The surface this binder covered was an exposed stretch of beta sheet and an adjoining loop on a bleomycin resistance protein from the Bacteroidota/Chlorobiota group, a patch that mixes aromatic side chains with charged ones.

Here is the target: MSQIKFKGIPTFRIFNYNEAVEFYINFLGFTIDWEHRFAPSEPVYMQISRNELTLHLSENKRFQTGVIIFIDTKGIEEFHNELVERNTAKSIPEVSETDWQTLQMEIEDPFGNLLRFNETI

And here is the starting design, a 77-residue minibinder: GAGNYEVRLRDRPAALESYLGFFFGVSPEDAERAWPIYRAVAAGEPITDEQRRLSDRRKIKILSLAEFLRRNVRPLN

Backbone model:
Amino acid sequence: MSQIKFKGIPTFRIFNYNEAVEFYINFLGFTIDWEHRFAPSEPVYMQISRNELTLHLSENKRFQTGVIIFIDTKGIEEFHNELVERNTAKSIPEVSETDWQTLQMEIEDPFGNLLRFNETI
Amino acid sequence: GAGNYEVRLRDRPAALESYLGFFFGVSPEDAERAWPIYRAVAAGEPITDEQRRLSDRRKIKILSLAEFLRRNVRPLN
């Protein structure tokens, strides 16, 4: 019997390539897997990843911002410490305990997208 | 028909596989066969006659993939 498998990759709207690189690569520690433009002056579409997390970023105006992703996380306090040590952002969100016995850190990108890192205690 | 695409790839087989899959529908198996061709192009080396013949035997037009890579693709630093 064959099994149905899914793998989803969210796409975030971005407005500025350099700001996206500063936030996702230099601050959050993602790497760029590839970048694509249909011509040199056209909007970029790119894949970034870190460990198991893969995202697409698009300058195409067909995409809206305001996307929220829930990120099941192990090592959230270690990740927070890493961000503090990078000292590339002035306001690093705190890790807080939720009413559901999880640790959570919500990080907003420069474009209005939200990354909700969450770790069950 | 790839035109004037501007593409930059991380120098990893998985990056080529994901890129070719997403934009061109290339299977993982065919992307694996395309990897050594990409490596040669990225290094500025000629494609061997064996690599060229291998791509000519594939239904996915590996020859046009080699030209696409040569024309449009640059490595990420």
């Amino acid at each position: 019997m064959s099994q149905i498998k899914f793998k989803g990759i969210p796409t975030f709207r971005i407005f500025n390539y350099n700001e996206a690189v500063e936030f996702y690569i230099n601050f959050l520690g993602f790497t760029i897997d590839w970048e694509h433009r249909f011509a040199p002056s056209e909007p970029v579409y790119m894949q970034i990843s870190r460990n198991e997390l893969t995202l697409h970023l698009s300058e195409n105006k067909r995409f809206q911002t305001g996307v929220i992703i829930f990120i099941d996380t192990k090592g959230i306090e270690e990740f927070h410490n890493e961000l503090v040590e990078r000292n590339t952002a002035k306001s690093i969100p705190e890790v807080s305990e939720t009413d559901w016995q999880t640790l959570q850190m919500e990080i907003e990108d420069p474009f209005g997208n939200l990354l909700r890192f969450n770790e069950t205690i | 028909g790839a035109g004037n695409y501007e593409v930059r790839l991380r120098d990893r087989p998985a990056a080529l596989e994901s890129y070719l899959g997403f934009f061109f529908g290339v299977s993982p198996e065919d992307a694996e066969r395309a990897w050594p061709i990409y490596r040669a192009v990225a290094a500025g080396e000629p494609i061997t006659d064996e690599q060229r013949r291998l791509s000519d035997r594939r239904k996915i037009k590996i020859l046009s993939l080699a030209e696409f890579l040569r024309r449009n693709v640059r490595p990420l630093n």

Every structure and outcome you'll meet was computed, with no experiment behind it.

On the target, the site ran along a strand from Thr31 to Arg37, continued into the loop from Phe38 to Pro40, and took in Tyr45, Gln47 and His56 nearby. The binder laid its first strand alongside, pairing backbone to backbone with target Asp33, Glu35 and Arg37, while its first helix covered target Trp34 and His36. A script chose the mutations, and each variant was built on the best design so far, which I'll call the incumbent.

## Asp56Asn

With Asp56Asn in the binder, the complex was predicted to form about as readily as before. This position in the third helix had no steady contact with the target as either acid or amide. Binder Phe23 picked up packing against target Phe38 and Tyr45, without any evident benefit, and the starting design remained the incumbent.

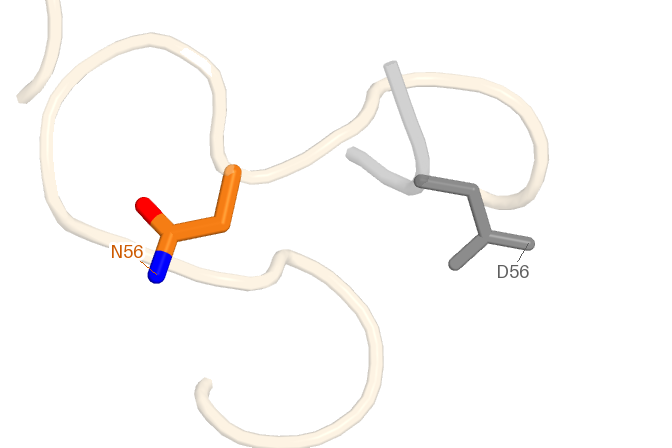
Binder Asp56Asn has no target residue close enough to draw; in these close-ups the old side chain is gray, the new one orange and target residues blue. Each close-up shows one of several predicted models, with close polar atoms joined by dashes; the text follows the consensus of the predictions, so the two can differ.

## Arg10Gln

For Arg10Gln, the predicted change in binding was essentially none. In the loop after the binder's strand, arginine packed on target Thr31 and Asp33 and made a backbone hydrogen bond with Asp33. Glutamine kept all that and added a hydrogen bond to the backbone of target Ile32, while binder Leu76 gained packing on target Glu35. The positive charge appeared dispensable, but the incumbent stayed.

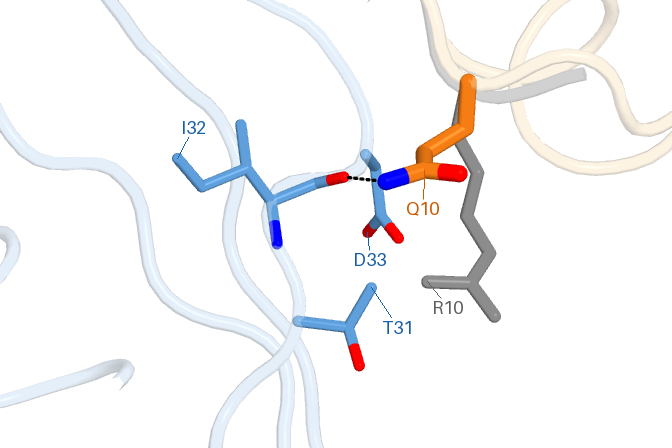
Binder Arg10Gln is shown with target Thr31, Ile32 and Asp33.

## Ala15Glu

The call for Ala15Glu was that predicted binding fell sharply. Alanine, in the binder's first helix, had packed against target Asp33, and with glutamate the complex could no longer be modelled with confidence. A longer side chain may have crowded that spot, and bringing an acid up to another acid could have added repulsion.

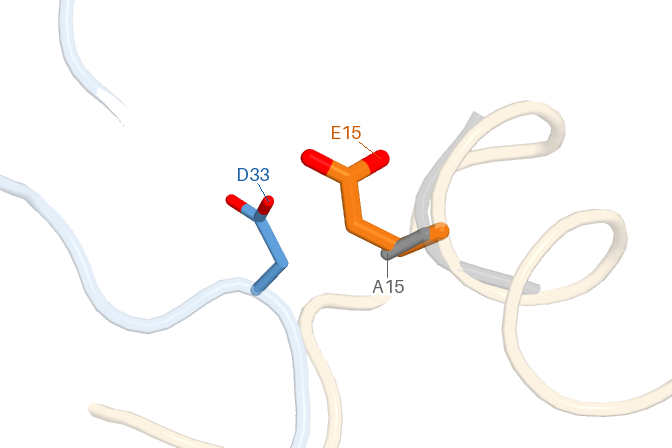
Binder Ala15Glu is shown with target Asp33.

## Tyr19His

When Tyr19His was evaluated, it hurt predicted binding badly. The tyrosine, also in the first helix, had packed on target Trp34 and His36 and hydrogen-bonded to His36. The variant had no reliable placement on the target. Histidine is smaller and more polar, so it probably could neither cover the same surface nor reach as far as the tyrosine hydroxyl.

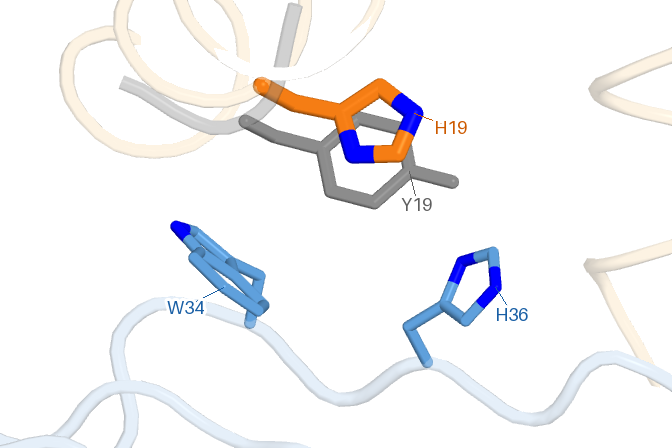
Binder Tyr19His, overlaid on the incumbent's pose, is shown with target Trp34 and His36.

## Leu9Asn

Leu9Asn left the binder far less potent than the incumbent, by the prediction. Leucine reached from the binder's strand to pack on target Trp34, and asparagine gave no dependable binding arrangement. The two are not far apart in size, which suggests that the trouble lay in putting a water-loving amide against the tryptophan ring.

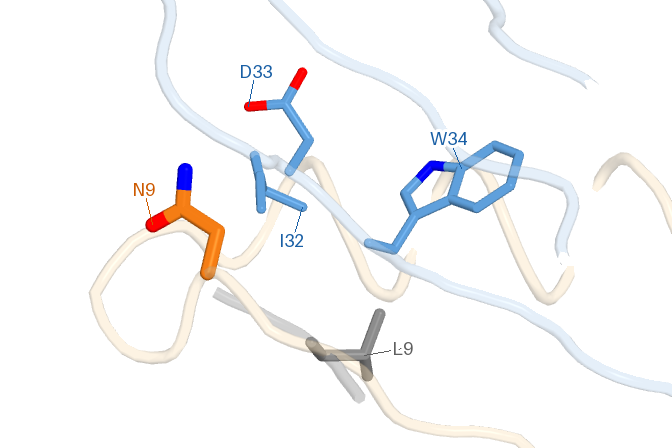
Binder Leu9Asn, overlaid on the incumbent's pose, is shown with target Ile32, Asp33 and Trp34.

## Leu9Glu

The Leu9Glu change seemed to hurt a great deal in the modelling. Where leucine had rested on target Trp34, glutamate left the binder's position uncertain. A carboxylate is costly to pull out of water, and this aromatic surface presumably offered little in return. Leucine stayed.

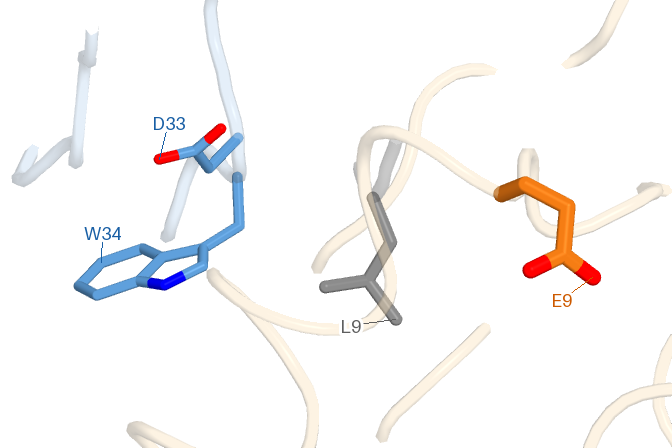
Binder Leu9Glu, overlaid on the incumbent's pose, is shown with target Asp33 and Trp34.

## Glu6Asp

With Glu6Asp, the complex was predicted to form more readily, and this variant became the incumbent. Glutamate, in the binder's strand, had packed on target Arg37 and Pro40, making both a salt bridge and a backbone hydrogen bond with Arg37. The shorter aspartate kept the backbone bond and the Pro40 contact but lost the salt bridge and packing with Arg37. Elsewhere, binder Phe23 gained packing on target Tyr45.

These contacts don't readily explain the gain, since that Phe23 contact had also appeared with Asp56Asn to no advantage. They do suggest that the salt bridge was expendable.

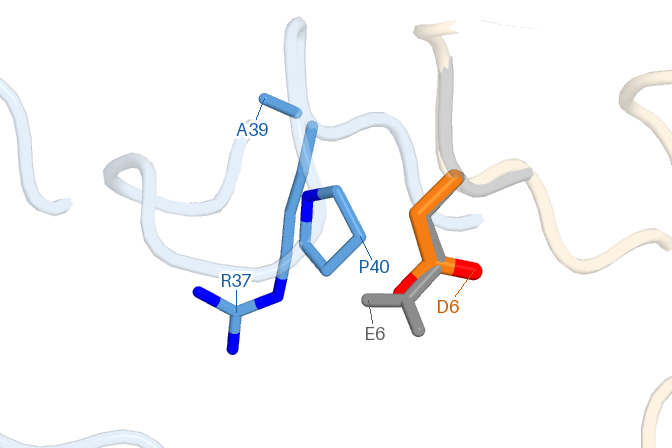
Binder Glu6Asp is shown with target Arg37, Ala39 and Pro40.

## Leu9Lys

For Leu9Lys, the computed change in binding was a large decrease. Leucine's packing on target Trp34 gave way to a complex with no trustworthy geometry. Lysine can sit favorably against aromatic rings, but an amide, an acid and a base had now all fared alike here, pointing to a need for hydrophobic packing.

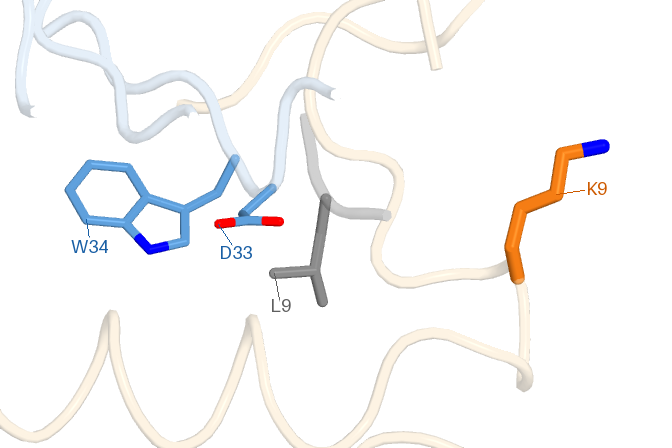
Binder Leu9Lys, overlaid on the incumbent's pose, is shown with target Asp33 and Trp34.

## Ala15Leu

On Ala15Leu, the call was that predicted binding went down. Leucine still packed on target Asp33, as alanine had, but binder Ser18, a helical turn away, lost its hydrogen bond to target Gln47. My reading is that the extra bulk nudged the helix out of its close fit, so alanine stayed.

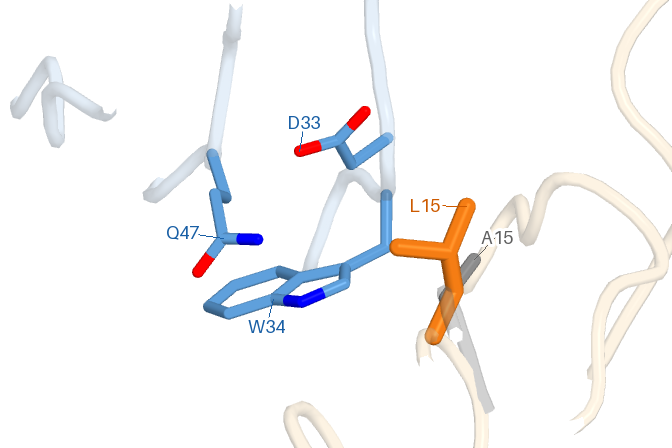
Binder Ala15Leu is shown with target Asp33, Trp34 and Gln47.

## Val7His

Evaluation of Val7His showed heavy damage to predicted binding. Valine only grazed target Glu35 and His36, yet with histidine no convincing complex emerged, so lost contacts say little here. Valine favors strand conformations, and a larger, polar ring may have disturbed the strand that pairs with the target.

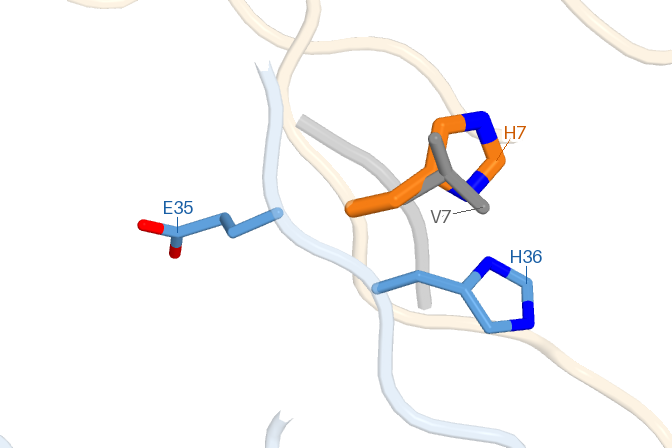
Binder Val7His is shown with target Glu35 and His36.

## Ala15Asp

Ala15Asp rendered the binder much less potent in the prediction. Alanine's contact with target Asp33 was replaced by an unresolved binding arrangement, so shortening the acid from glutamate brought no rescue. Aspartate would still put like charges together, and it is also a poor helix former.

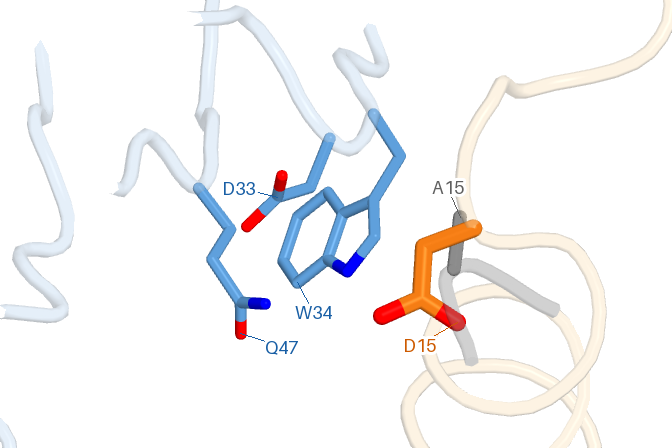
Binder Ala15Asp is shown with target Asp33, Trp34 and Gln47.

## Ala15Arg

The Ala15Arg change also appeared to hurt predicted binding severely. You might expect arginine to form a salt bridge with target Asp33, where alanine merely packed, but the variant could not be placed reliably. With both signs of charge disfavored, and leucine too, limited room looked a likelier explanation than repulsion alone.

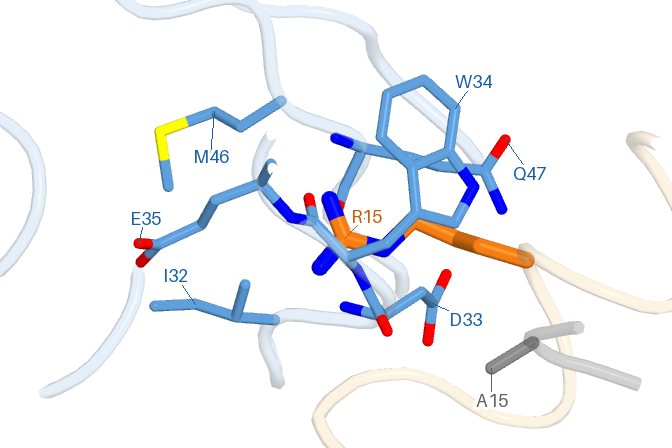
Binder Ala15Arg, overlaid on the incumbent's pose, is shown with target residues including Asp33, Trp34 and Gln47.

## Asn4Leu

Once the binder carried Asn4Leu, the complex was expected to form less readily. In the loop before the strand, asparagine and leucine alike only brushed target Phe38, Ala39 and Pro40, so the added hydrophobicity bought no real packing. Binder Phe23 lost its contact with target Tyr45, though that doesn't establish the cause. Asparagine stayed.

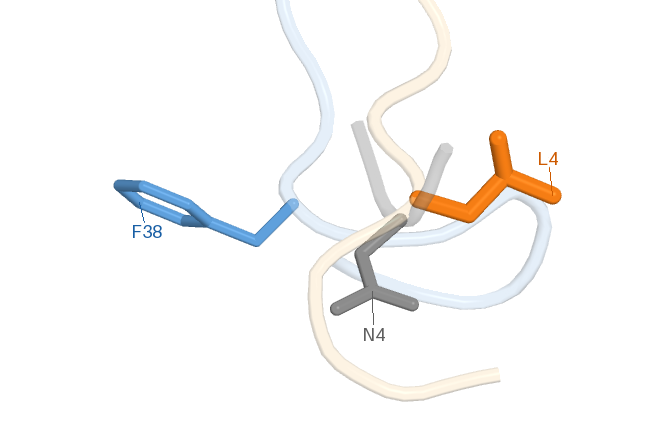
Binder Asn4Leu is shown with target Phe38.

## Arg58Leu

For Arg58Leu, the predicted change in binding was an increase. Neither residue at this binder loop position touched the target steadily, so the contacts offer no explanation. Leucine may have helped the binder's own fold, but that is conjecture. The new incumbent carried Glu6Asp + Arg58Leu.

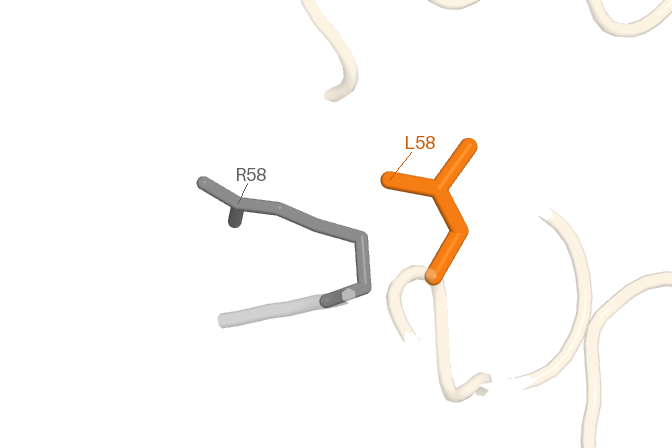
Binder Arg58Leu is shown, with no target residue near enough to draw.

## Ala15Gly

The verdict on Ala15Gly was a steep drop in predicted binding. Removing the methyl group that packed on target Asp33 left no credible model of the complex. Crowding can't account for this one; more likely, glycine left a gap and loosened the helix. Alanine seemed to offer just enough side chain for a tight space.

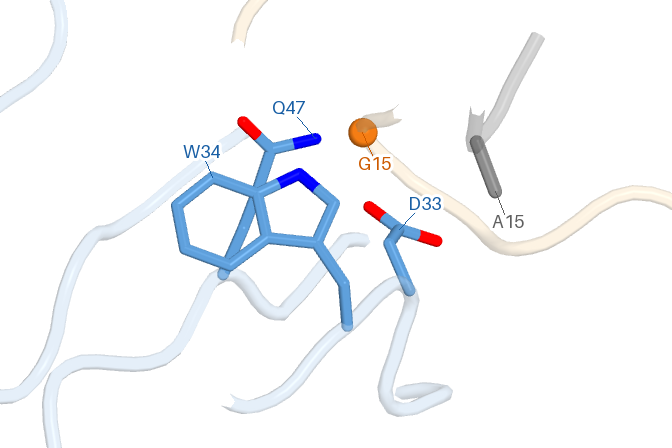
Binder Ala15Gly, overlaid on the incumbent's pose, is shown with target Asp33, Trp34 and Gln47.

## Asp6Glu

Evaluated with Leu58 in place, Asp6Glu neither helped nor hurt predicted binding appreciably. Glutamate restored the salt bridge and packing with target Arg37, while the backbone bond and Pro40 contact persisted. Aspartate stayed, though its earlier advantage was not apparent in this background. In neither comparison did the salt bridge bring a predicted gain.

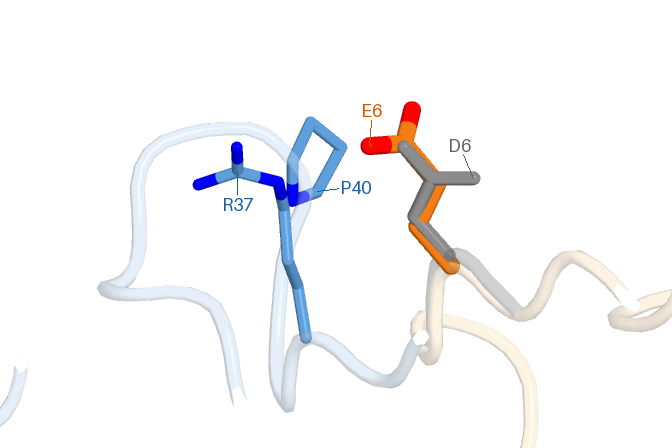
Binder Asp6Glu is shown with target Arg37 and Pro40.

## Ser18Thr

Ser18Thr left the binder about as potent as the incumbent, according to the prediction. From the first helix, serine hydrogen-bonded to target Trp34 and Gln47, and threonine did the same. The shared hydroxyl presumably did the work, with the extra methyl group tolerated. Serine was retained.

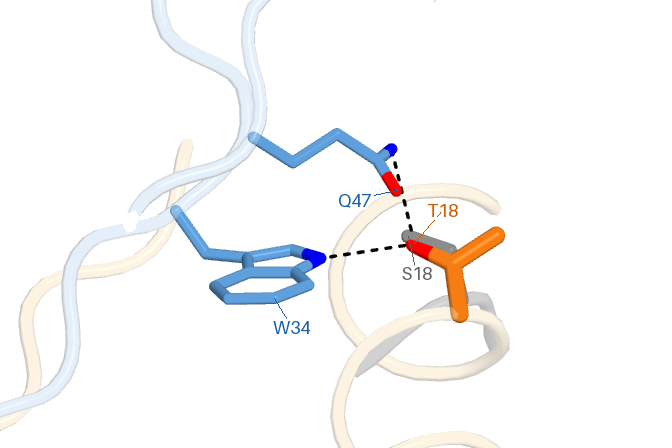
Binder Ser18Thr is shown with target Trp34 and Gln47.

## Arg10His

The Arg10His change seemed to do next to nothing to predicted binding. Histidine kept the packing on target Thr31 and Asp33 and the backbone bond with Asp33. It lost a hydrogen bond to the backbone of target Ile32, which arginine made in this incumbent. As with glutamine, that bond appeared to matter little, and arginine stayed.

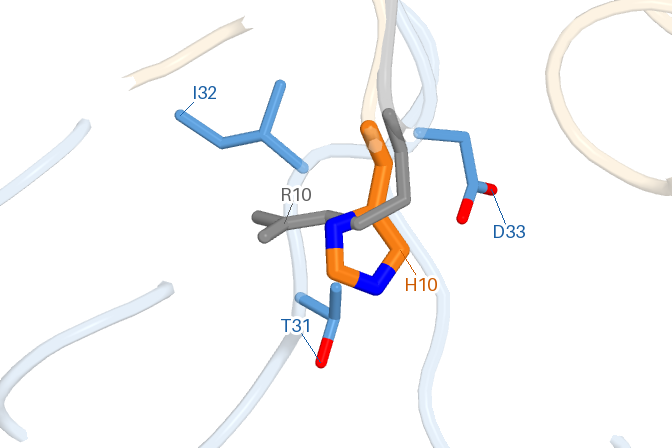
Binder Arg10His is shown with target Thr31, Ile32 and Asp33.

## What the target wanted

The best design overall carried Glu6Asp + Arg58Leu, and it was predicted to bind far better than the start, with a confidently modelled interface.

Here is its sequence: GAGNYDVRLRDRPAALESYLGFFFGVSPEDAERAWPIYRAVAAGEPITDEQRRLSDRLKIKILSLAEFLRRNVRPLN

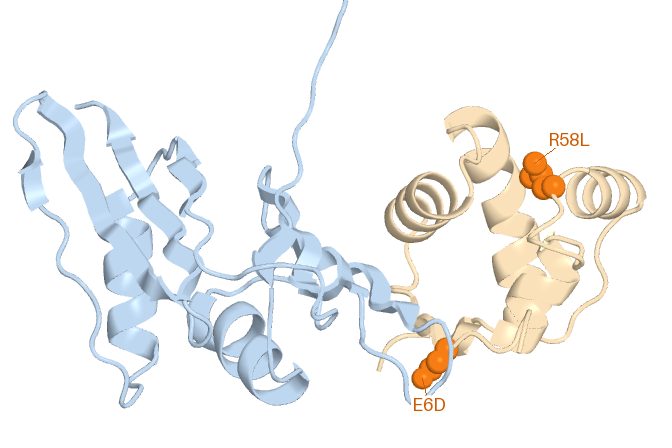
The whole final complex has the target in pale blue, the binder in pale orange, and the side chains changed by Glu6Asp + Arg58Leu as orange spheres.

The predictions favored a binder that paired its strand with the target's, through the backbones of binder positions 6, 8 and 10 against target Arg37, Glu35 and Asp33. Side chains were negotiable where they were varied: either acid served at position 6, and arginine, glutamine or histidine at 10. Leucine was favored at 58, for reasons the interface did not reveal.

The demanding positions clustered around target Asp33, Trp34 and His36. There the predictions favored hydrophobic leucine at binder position 9, alanine at 15 and tyrosine at 19, with a small hydroxyl side chain at 18 reaching target Trp34 and Gln47. Binder Phe22 and Phe23 added aromatic cover over Trp34, while Tyr5 and Leu76 packed at the flanks, though none of these was varied.

The things to avoid, on these predictions, were polar or charged side chains at binder position 9, bulk, charge or glycine at 15, histidine at 7 or 19, and leucine at 4. This surface appeared to reward paired backbones and close packing around its tryptophan more than side-chain charge pairing.